Fitting a minibinder to adenosylcobinamide kinase

A protein surface that mixes carboxylates with hydrophobic side chains poses a chemical problem. Its charged groups are costly to take out of water, while its nonpolar groups gain from being covered, and a binder has to deal with both at close quarters. This site on bacterial adenosylcobinamide kinase is such a surface.

The target sequence: MIFIIGGENQGKLEYLFNISRFKKEDVVDCLNVDGLKAEEILMSNKPVIYNFNNLIKELLVVYDDEEKVKENIKKMIKENRKAVIISNEIGYGIVPIDKFERRYRELTGRICCEIAKESKEVHRVICGIGTIIKGEEND

The starting minibinder, 78 residues long: SNFKSPRTKELYERIMKKAEDPSEDLQEALRLVAEGKSEEAVKLLKKVQKNPKYQRGRIEGLIRYLIKVLELEIAESQ

Folding the sequences together gives this model.
């Protein structure tokens, strides 16, 4: 599993295309999904999952239970071990006033830590430039 | 009440619980859902989505999901 993180609009998907053979048709984009679509994505075996943080948000809408969201994501990841996960970094800037948005922010951080732990490589992309922060054989 | 499915009833109940002071349009839309008037409910729920009160948080997501489920029910009744 490869995990690619960075701020919004940092060129994470283009970075992946430049370092791999993946093409646009290999990508499921989680942006603008709803609860029904989010559940369908859990069943998907697409090799590249883009805007993964939005999948977490929509699953939290559906389940209203952080543990159930974590459980289902762990299952999907184990069934799709060769996946590339691309997520925005969440948690910079002002803490949201809305309680649900705070729960989403915290849950995303916790899930991303678990994905990074399970990933052989972690790349951080800043302004289109990727840095490997965890290697396949380097802890 | 005359809900078309258990899922519609569940979403109705979640929205009722979450919307602590619902707008008049949301109250009417939920009444239409409970009466099984899915087409009228969807039309009004889409108007509700334009209210800034319902454009953030879990309530925004629940309303979107209810619309989707109702649209599936309309399609299945064709």
């Amino acid at each position: 599993m490869i995990f690619i993180i960075g701020g919004e609009n940092q060129g994470k998907l283009e970075y992946l295309f430049n370092i791999s053979r993946f093409k646009k048709e290999d990508v499921v984009d989680c942006l603008n999904v709803d609860g029904l679509k989010a559940e369908e994505i859990l069943m998907s075996n697409k090799p590249v999952i883009y805007n993964f943080n939005n999948l977490i948000k929509e699953l939290l809408v559906v389940y209203d239970d952080e543990e159930k969201v974590k459980e289902n994501i762990k299952k999907m990841i184990k069934e799709n071990r060769k996946a590339v996960i691309i997520s925005n970094e969440i948690g910079y800037g002002i803490v949201p006033i809305d309680k649900f948005e705070r729960r989403y922010r915290e849950l995303t951080g916790r899930i991303c830590c678990e994905i990074a732990k399970e990933s052989k490589e972690v790349h951080r992309v800043i302004c289109g430039i990727g840095t490997i922060i965890k290697g396949e054989e380097n802890d | 009440s005359n809900f078309k499915s258990p899922r519609t009833k569940e979403l109705y109940e979640r929205i009722m619980k979450k919307a602590e002071d619902p707008s008049e349009d949301l109250q009417e839309a939920l009444r239409l859902v409970a009466e099984g008037k899915s087409e009228e409910a969807v039309k009004l729920l889409k108007k509700v989505q334009k209210n800034p009160k319902y454009q953030r948080g879990r309530i925004e997501g629940l309303i979107r999901y209810l619309i989707k489920v109702l649209e599936l029910e309309i399609a299945e009744s064709q």

All structures here are computer models, and the effects on binding are predicted from them, not measured. Each step makes one replacement in the binder and compares the result with the incumbent, the best design so far.

Q: How does changing Tyr65 to Trp affect binding to the target?

A: Predicted binding is about the same, and Tyr stays. In the binder's fourth helix, Tyr65 rests against target Gly35. Trp keeps that contact, reaches target Glu58, Val61 and Val62, and hydrogen bonds to Glu58. The larger ring fits, but its added contacts bring no evident benefit.

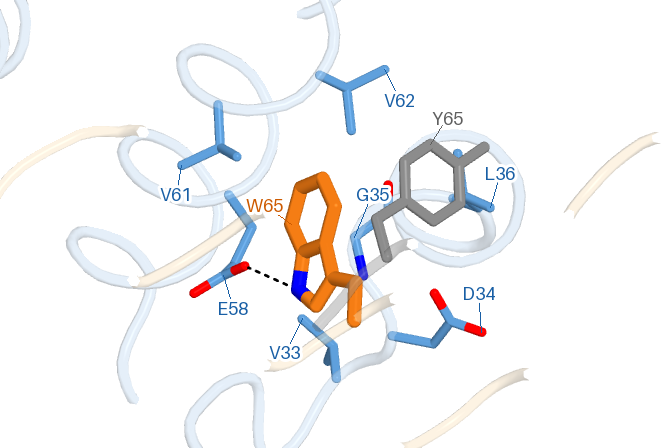
Tyr65 to Trp, with the old side chain gray, the new one orange and target residues, including Gly35, Glu58, Val61 and Val62, blue. The close-ups each come from a single predicted structure, whose polar contacts are dashed; the description keeps to bonds found in a majority of the models.

Q: Does Leu72 to Phe favour binding or disfavour it?

A: Neither, the prediction suggests, so Leu remains. Neither side chain makes a steady contact with the target from this spot further along helix 4, which may be why the exchange matters little.

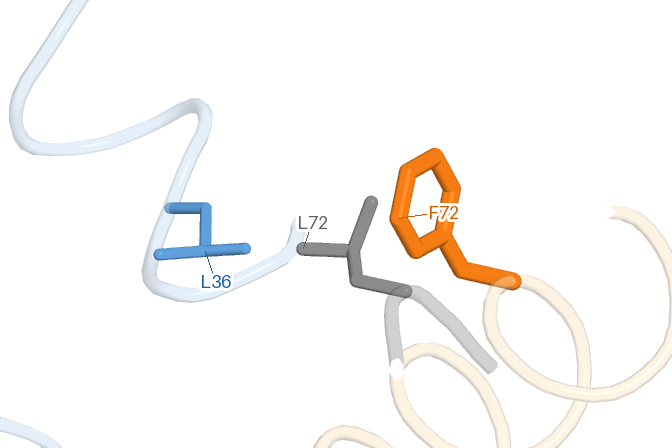
Leu72 to Phe, shown with target Leu36.

Q: What is the predicted consequence of Arg64 to His?

A: Decline. Arg64, in helix 4, forms a salt bridge with target Glu58, whereas the His variant cannot be placed reliably on the target. Histidine is shorter and mostly uncharged at neutral pH, so loss of the ion pair is a plausible cause. The incumbent stands.

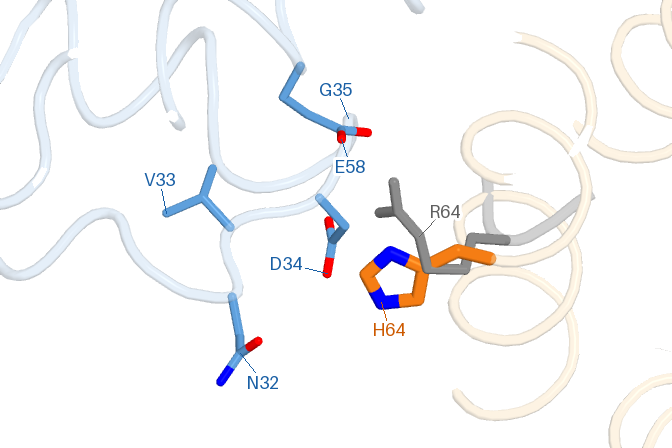
Arg64 to His, with target Val33, Asp34 and Glu58.

Q: What does Lys68 to Glu do to binding?

A: Modelled binding is essentially unaltered, and the replacement is dropped. Lys68, also in helix 4, only grazes target Asp34, and the Glu variant's placement is uncertain. That the charge can be reversed without clear cost suggests that attraction to Asp34 contributes little.

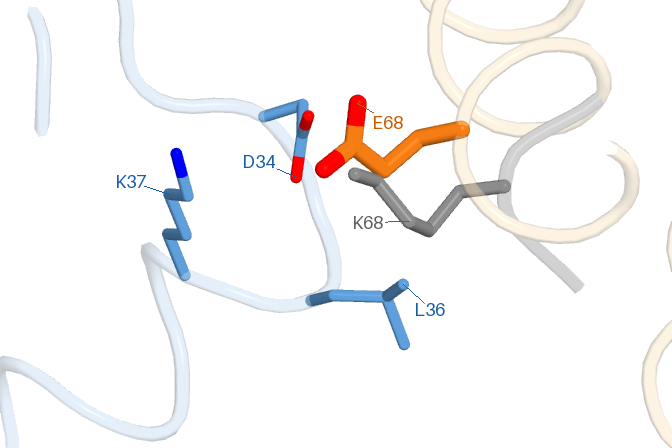
Lys68 to Glu, with target Asp34, Leu36 and Lys37.

Q: Does Tyr65 to Phe help binding or hinder it?

A: Neither, as computed, and Tyr is retained. Phe lacks the hydroxyl but preserves the ring that lies against target Gly35. The ring may be enough, although the variant's model is too uncertain to confirm its contacts.

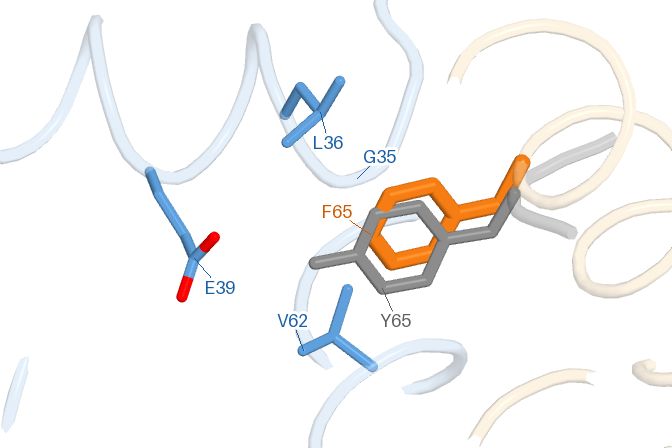
Tyr65 to Phe, with target Gly35, Leu36, Glu39 and Val62.

Q: Which word sums up the expected effect of Tyr65 to Glu?

A: Decline, so the incumbent is unchanged. The ring covering target Gly35 gives way to a carboxylate, and no dependable bound arrangement emerges. Since Trp and Phe are tolerated, the likely trouble is the lost aromatic surface, a negative charge brought to an acidic site, or both.

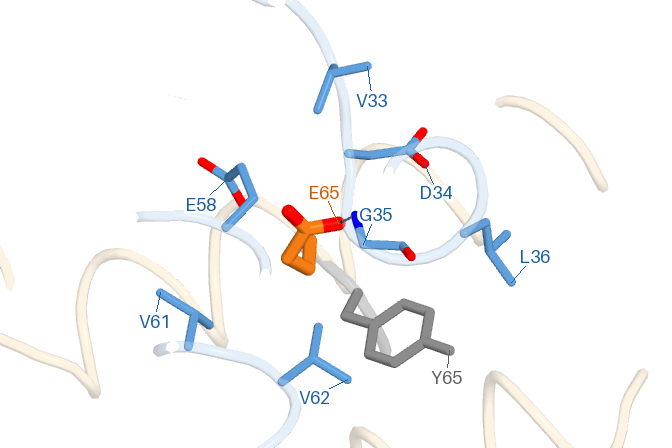
Tyr65 to Glu, with target Asp34, Gly35, Glu58 and Val62.

Q: How does binding respond to Leu62 to Tyr?

A: It is predicted to suffer, and Leu stays. From helix 4, Leu62 makes a hydrophobic contact with target Val61. Tyr is bulkier and has a polar tip, so it may fit that space poorly, but the model does not settle where this variant sits.

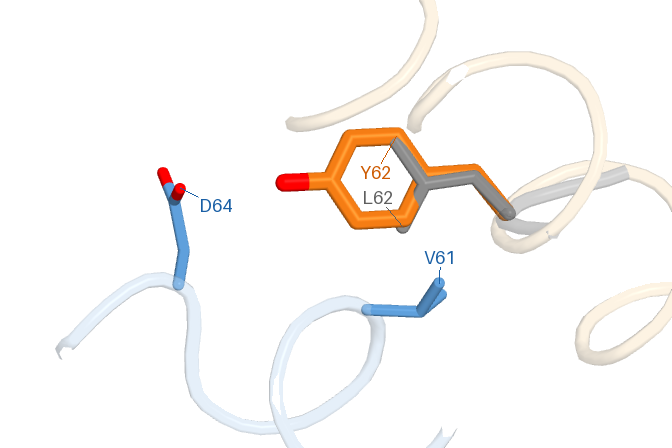
Leu62 to Tyr, with the variant laid onto the earlier design's pose beside target Val61 and Asp64.

Q: Is Lys68 to Gly favourable or unfavourable for binding?

A: Strongly favourable in the prediction, and this design becomes the incumbent. Lys68 only skims target Asp34, and Gly is just as lightly engaged, with Asp34 and Leu36. The gains appear in helix 1, where binder Arg7 forms a salt bridge with target Glu39 and binder Arg14 adds a hydrogen bond to the backbone of target Val61. Glycine usually destabilises a helix, but here removing the side chain may let the binder settle differently, in a way that Lys and Glu do not allow.

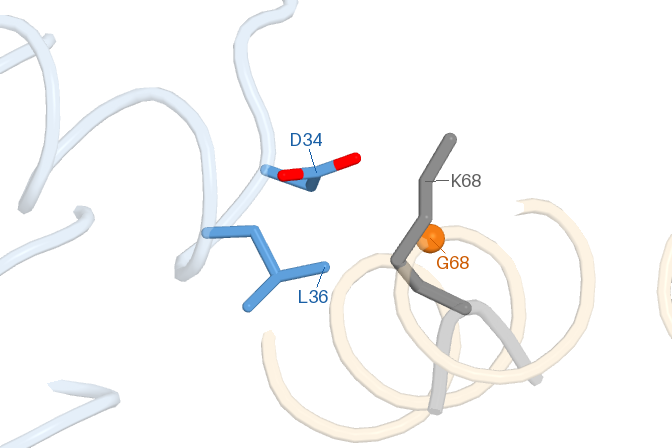
Lys68 to Gly, with target Asp34 and Leu36.

Q: Briefly, what follows from changing Arg7 to His?

A: A large predicted decline, so Arg is kept. Arg7 supplies the new salt bridge to target Glu39, and with His the binder has no well-defined position. Histidine probably lacks both the reach and the charge to maintain the pairing.

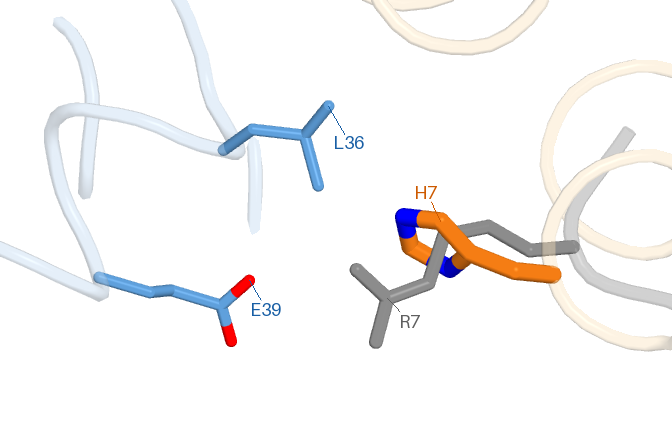
Arg7 to His, with target Leu36 and Glu39.

Q: What is the effect of Tyr65 to Ile on binding?

A: Computed binding suffers, and the incumbent holds. With Gly68 in place, Tyr65 lies against target Gly35, Leu36 and Val62 and hydrogen bonds to Glu39. Ile touches Gly35, Leu36 and Val61, without that bond. Binder Arg14 also loses its hydrogen bond to the target's Val61 backbone, and binder Arg64 its contact with target Asp34. A branched aliphatic group seems a poor substitute for a flat ring, even though it is hydrophobic.

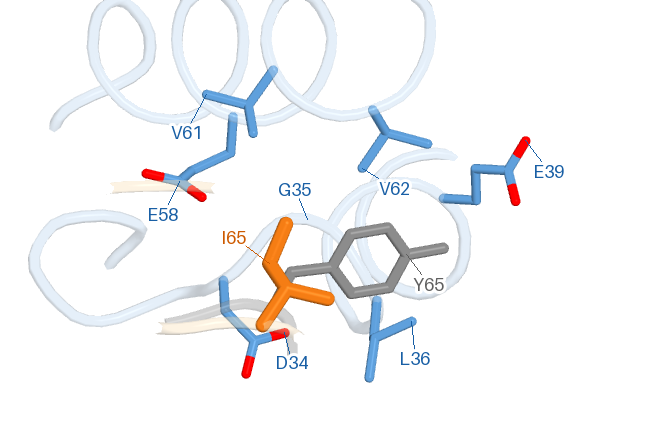
Tyr65 to Ile, with target Gly35, Leu36, Glu39, Val61 and Val62.

Q: Does Arg58 to Met work for binding or against it?

A: For it, by a wide predicted margin, and Met58 joins Gly68 in the incumbent. Early in helix 4, Arg58 lies against target Val61, Asp64 and Phe100 and forms a salt bridge with Asp64. Met keeps the same neighbours and gives up the bridge. Its flexible, nonpolar chain probably suits Val61 and Phe100 better, covering them without the cost of partly burying a charge.

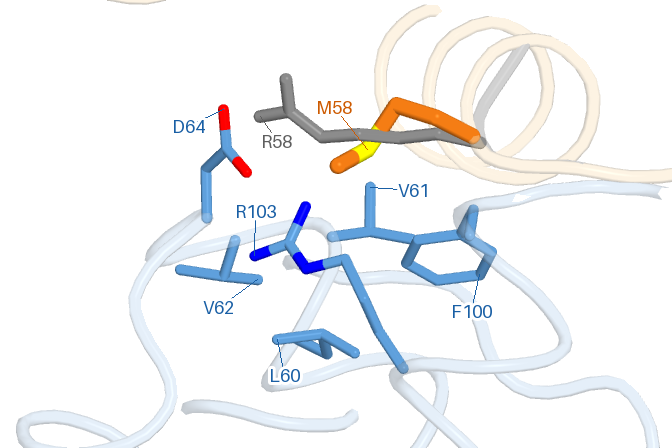
Arg58 to Met, with target Val61, Asp64 and Phe100.

Q: What is the modelled result of Arg64 to Lys?

A: Improvement, and Lys64 is carried forward. Like Arg, it touches target Asp34 and pairs with Glu58. It also nestles against target Val33 and hydrogen bonds to that residue's backbone. The compact ammonium group may fit this target loop better while preserving the positive charge that His largely lacks.

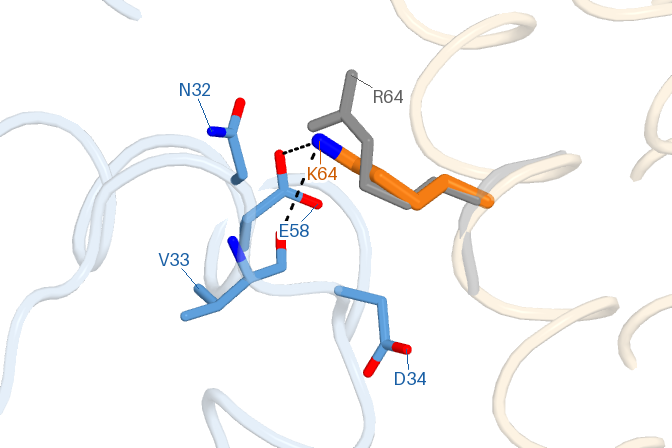
Arg64 to Lys, with target Val33, Asp34 and Glu58.

Q: How does Gly57 to Lys bear on binding?

A: Expected binding hardly moves, so Gly stays. In the loop before helix 4, Gly57 hydrogen bonds through its backbone to target Glu101. Lys instead leans on target Asp98, and binder Glu60 no longer sits close to the like charge of Glu101. The lost bond and the eased repulsion may roughly cancel.

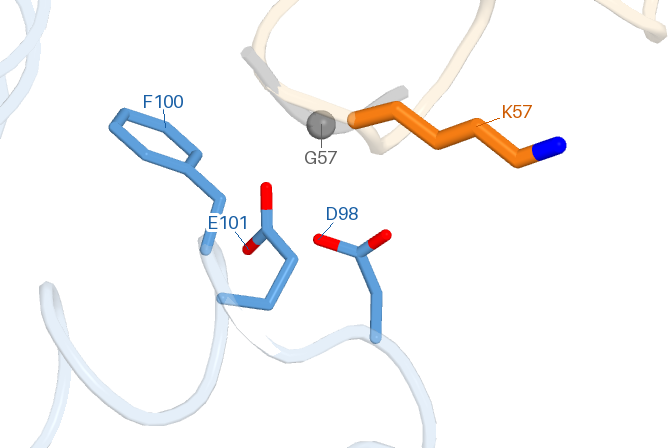
Gly57 to Lys, with target Asp98, Phe100 and Glu101.

Q: Does Tyr65 to Thr favour binding or disfavour it?

A: It is predicted to disfavour it heavily, and is not kept. Thr touches target Gly35 and hydrogen bonds to its backbone, but gives up Tyr's contacts with Leu36, Val62 and Glu39. Binder Met58 loses target Val61, and binder Lys64 no longer rests against target Val33. Binder Val69 now meets target Leu36, and binder Glu60 escapes target Glu101, but these changes do not compensate. So small a side chain apparently alters how the whole helix sits.

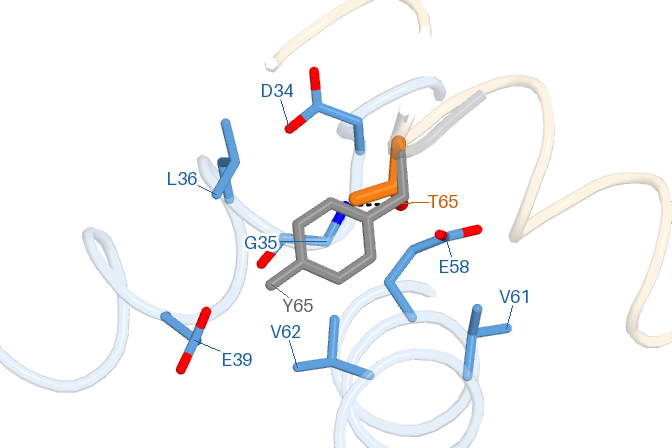
Tyr65 to Thr, with target Gly35, Leu36, Glu39 and Val62.

Q: Put shortly, what comes of Arg7 to Gly?

A: A steep decline in predicted binding, leaving the incumbent in place. The salt bridge to target Glu39 disappears, and Gly makes no lasting contact in its stead. It may also loosen helix 1, but the similar result with His points to the missing ion pair as the shared cause.

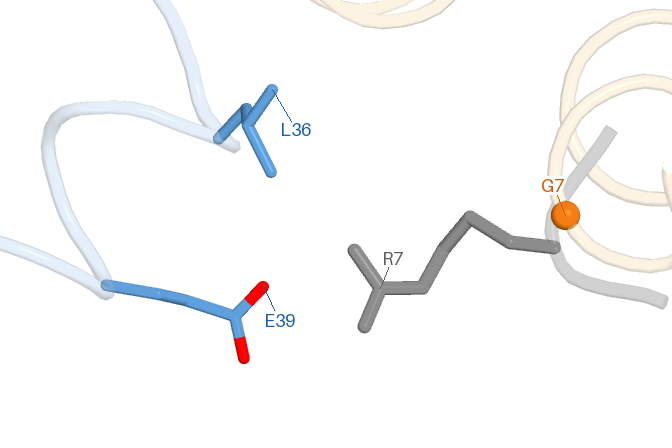
Arg7 to Gly, with target Leu36 and Glu39.

Q: What effect does Tyr65 to Phe have in the present incumbent?

A: Binding is computed to be much the same, and Tyr remains. Phe covers target Gly35, Leu36 and Val62 as Tyr does, but cannot hydrogen bond to Glu39. This comparison isolates the hydroxyl and suggests that the ring does most of the work.

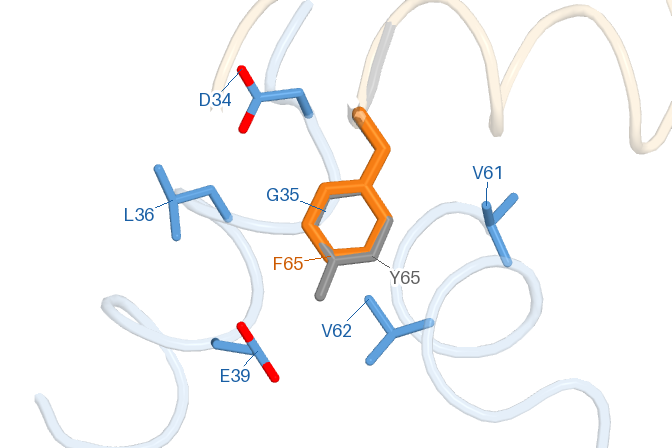
Tyr65 to Phe, with target Gly35, Leu36, Glu39, Val61 and Val62.

Q: What verdict describes the predicted outcome of Met58 to Gln?

A: Decline, so Met is retained. Gln hydrogen bonds to target Asp64 and still touches Phe100, but loses Met's packing against Val61 and Asp64. The side chains are similar in length, which suggests, as the comparison with Arg does, that nonpolar coverage is worth more here than a polar link to Asp64.

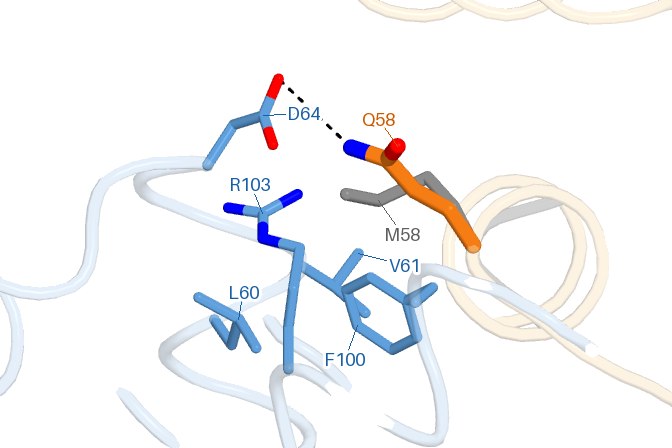
Met58 to Gln, with target Val61, Asp64 and Phe100.

The best design overall combines Lys68 to Gly, Arg58 to Met and Arg64 to Lys, and is predicted to bind far better than the starting design, with a confidently modelled interface.

Its sequence: SNFKSPRTKELYERIMKKAEDPSEDLQEALRLVAEGKSEEAVKLLKKVQKNPKYQRGMIEGLIKYLIGVLELEIAESQ

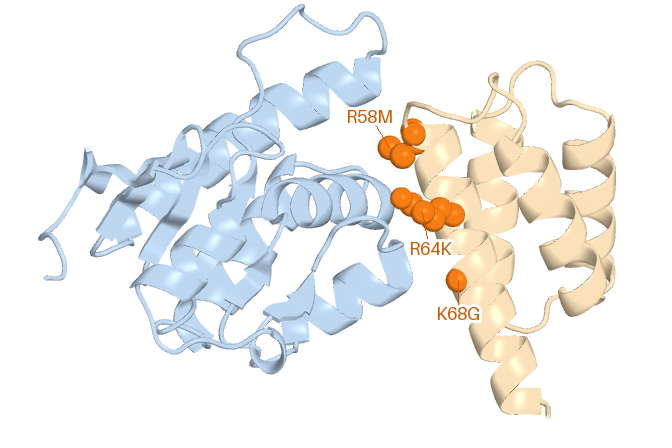
The whole final complex, with the target pale blue, the binder pale orange and the changed residues Met58, Lys64 and Gly68 as orange spheres.

What, then, does this target want? The predictions favour long, positively charged side chains at binder positions 7 and 64: Arg7 for target Glu39, and Lys64 for target Glu58 and the Val33 backbone. They favour nonpolar side chains at 58 and 62, with Met58 against target Val61 and Phe100, and Leu62 against Val61. Position 65 calls for an aromatic ring over target Gly35, Leu36 and Val62. Tyr and Phe serve about equally, as does Trp in the starting design. At 68, Gly does best of the residues tried, probably by making room.

Other binder contacts are less well tested. Arg14 bonds to the target backbone at Val61 and Val62 but is never replaced. Leu72 meets target Leu36 in the final model but is varied only before that contact forms, and Gly57 can give way to Lys with little predicted effect.

The predictions argue against His or Gly at 7, His at 64, Tyr at 62, and Glu, Ile or Thr at 65. They also argue against choosing Arg or Gln at 58 just to pair with target Asp64, since at that spot a nonpolar side chain is expected to serve better than a salt bridge or a hydrogen bond.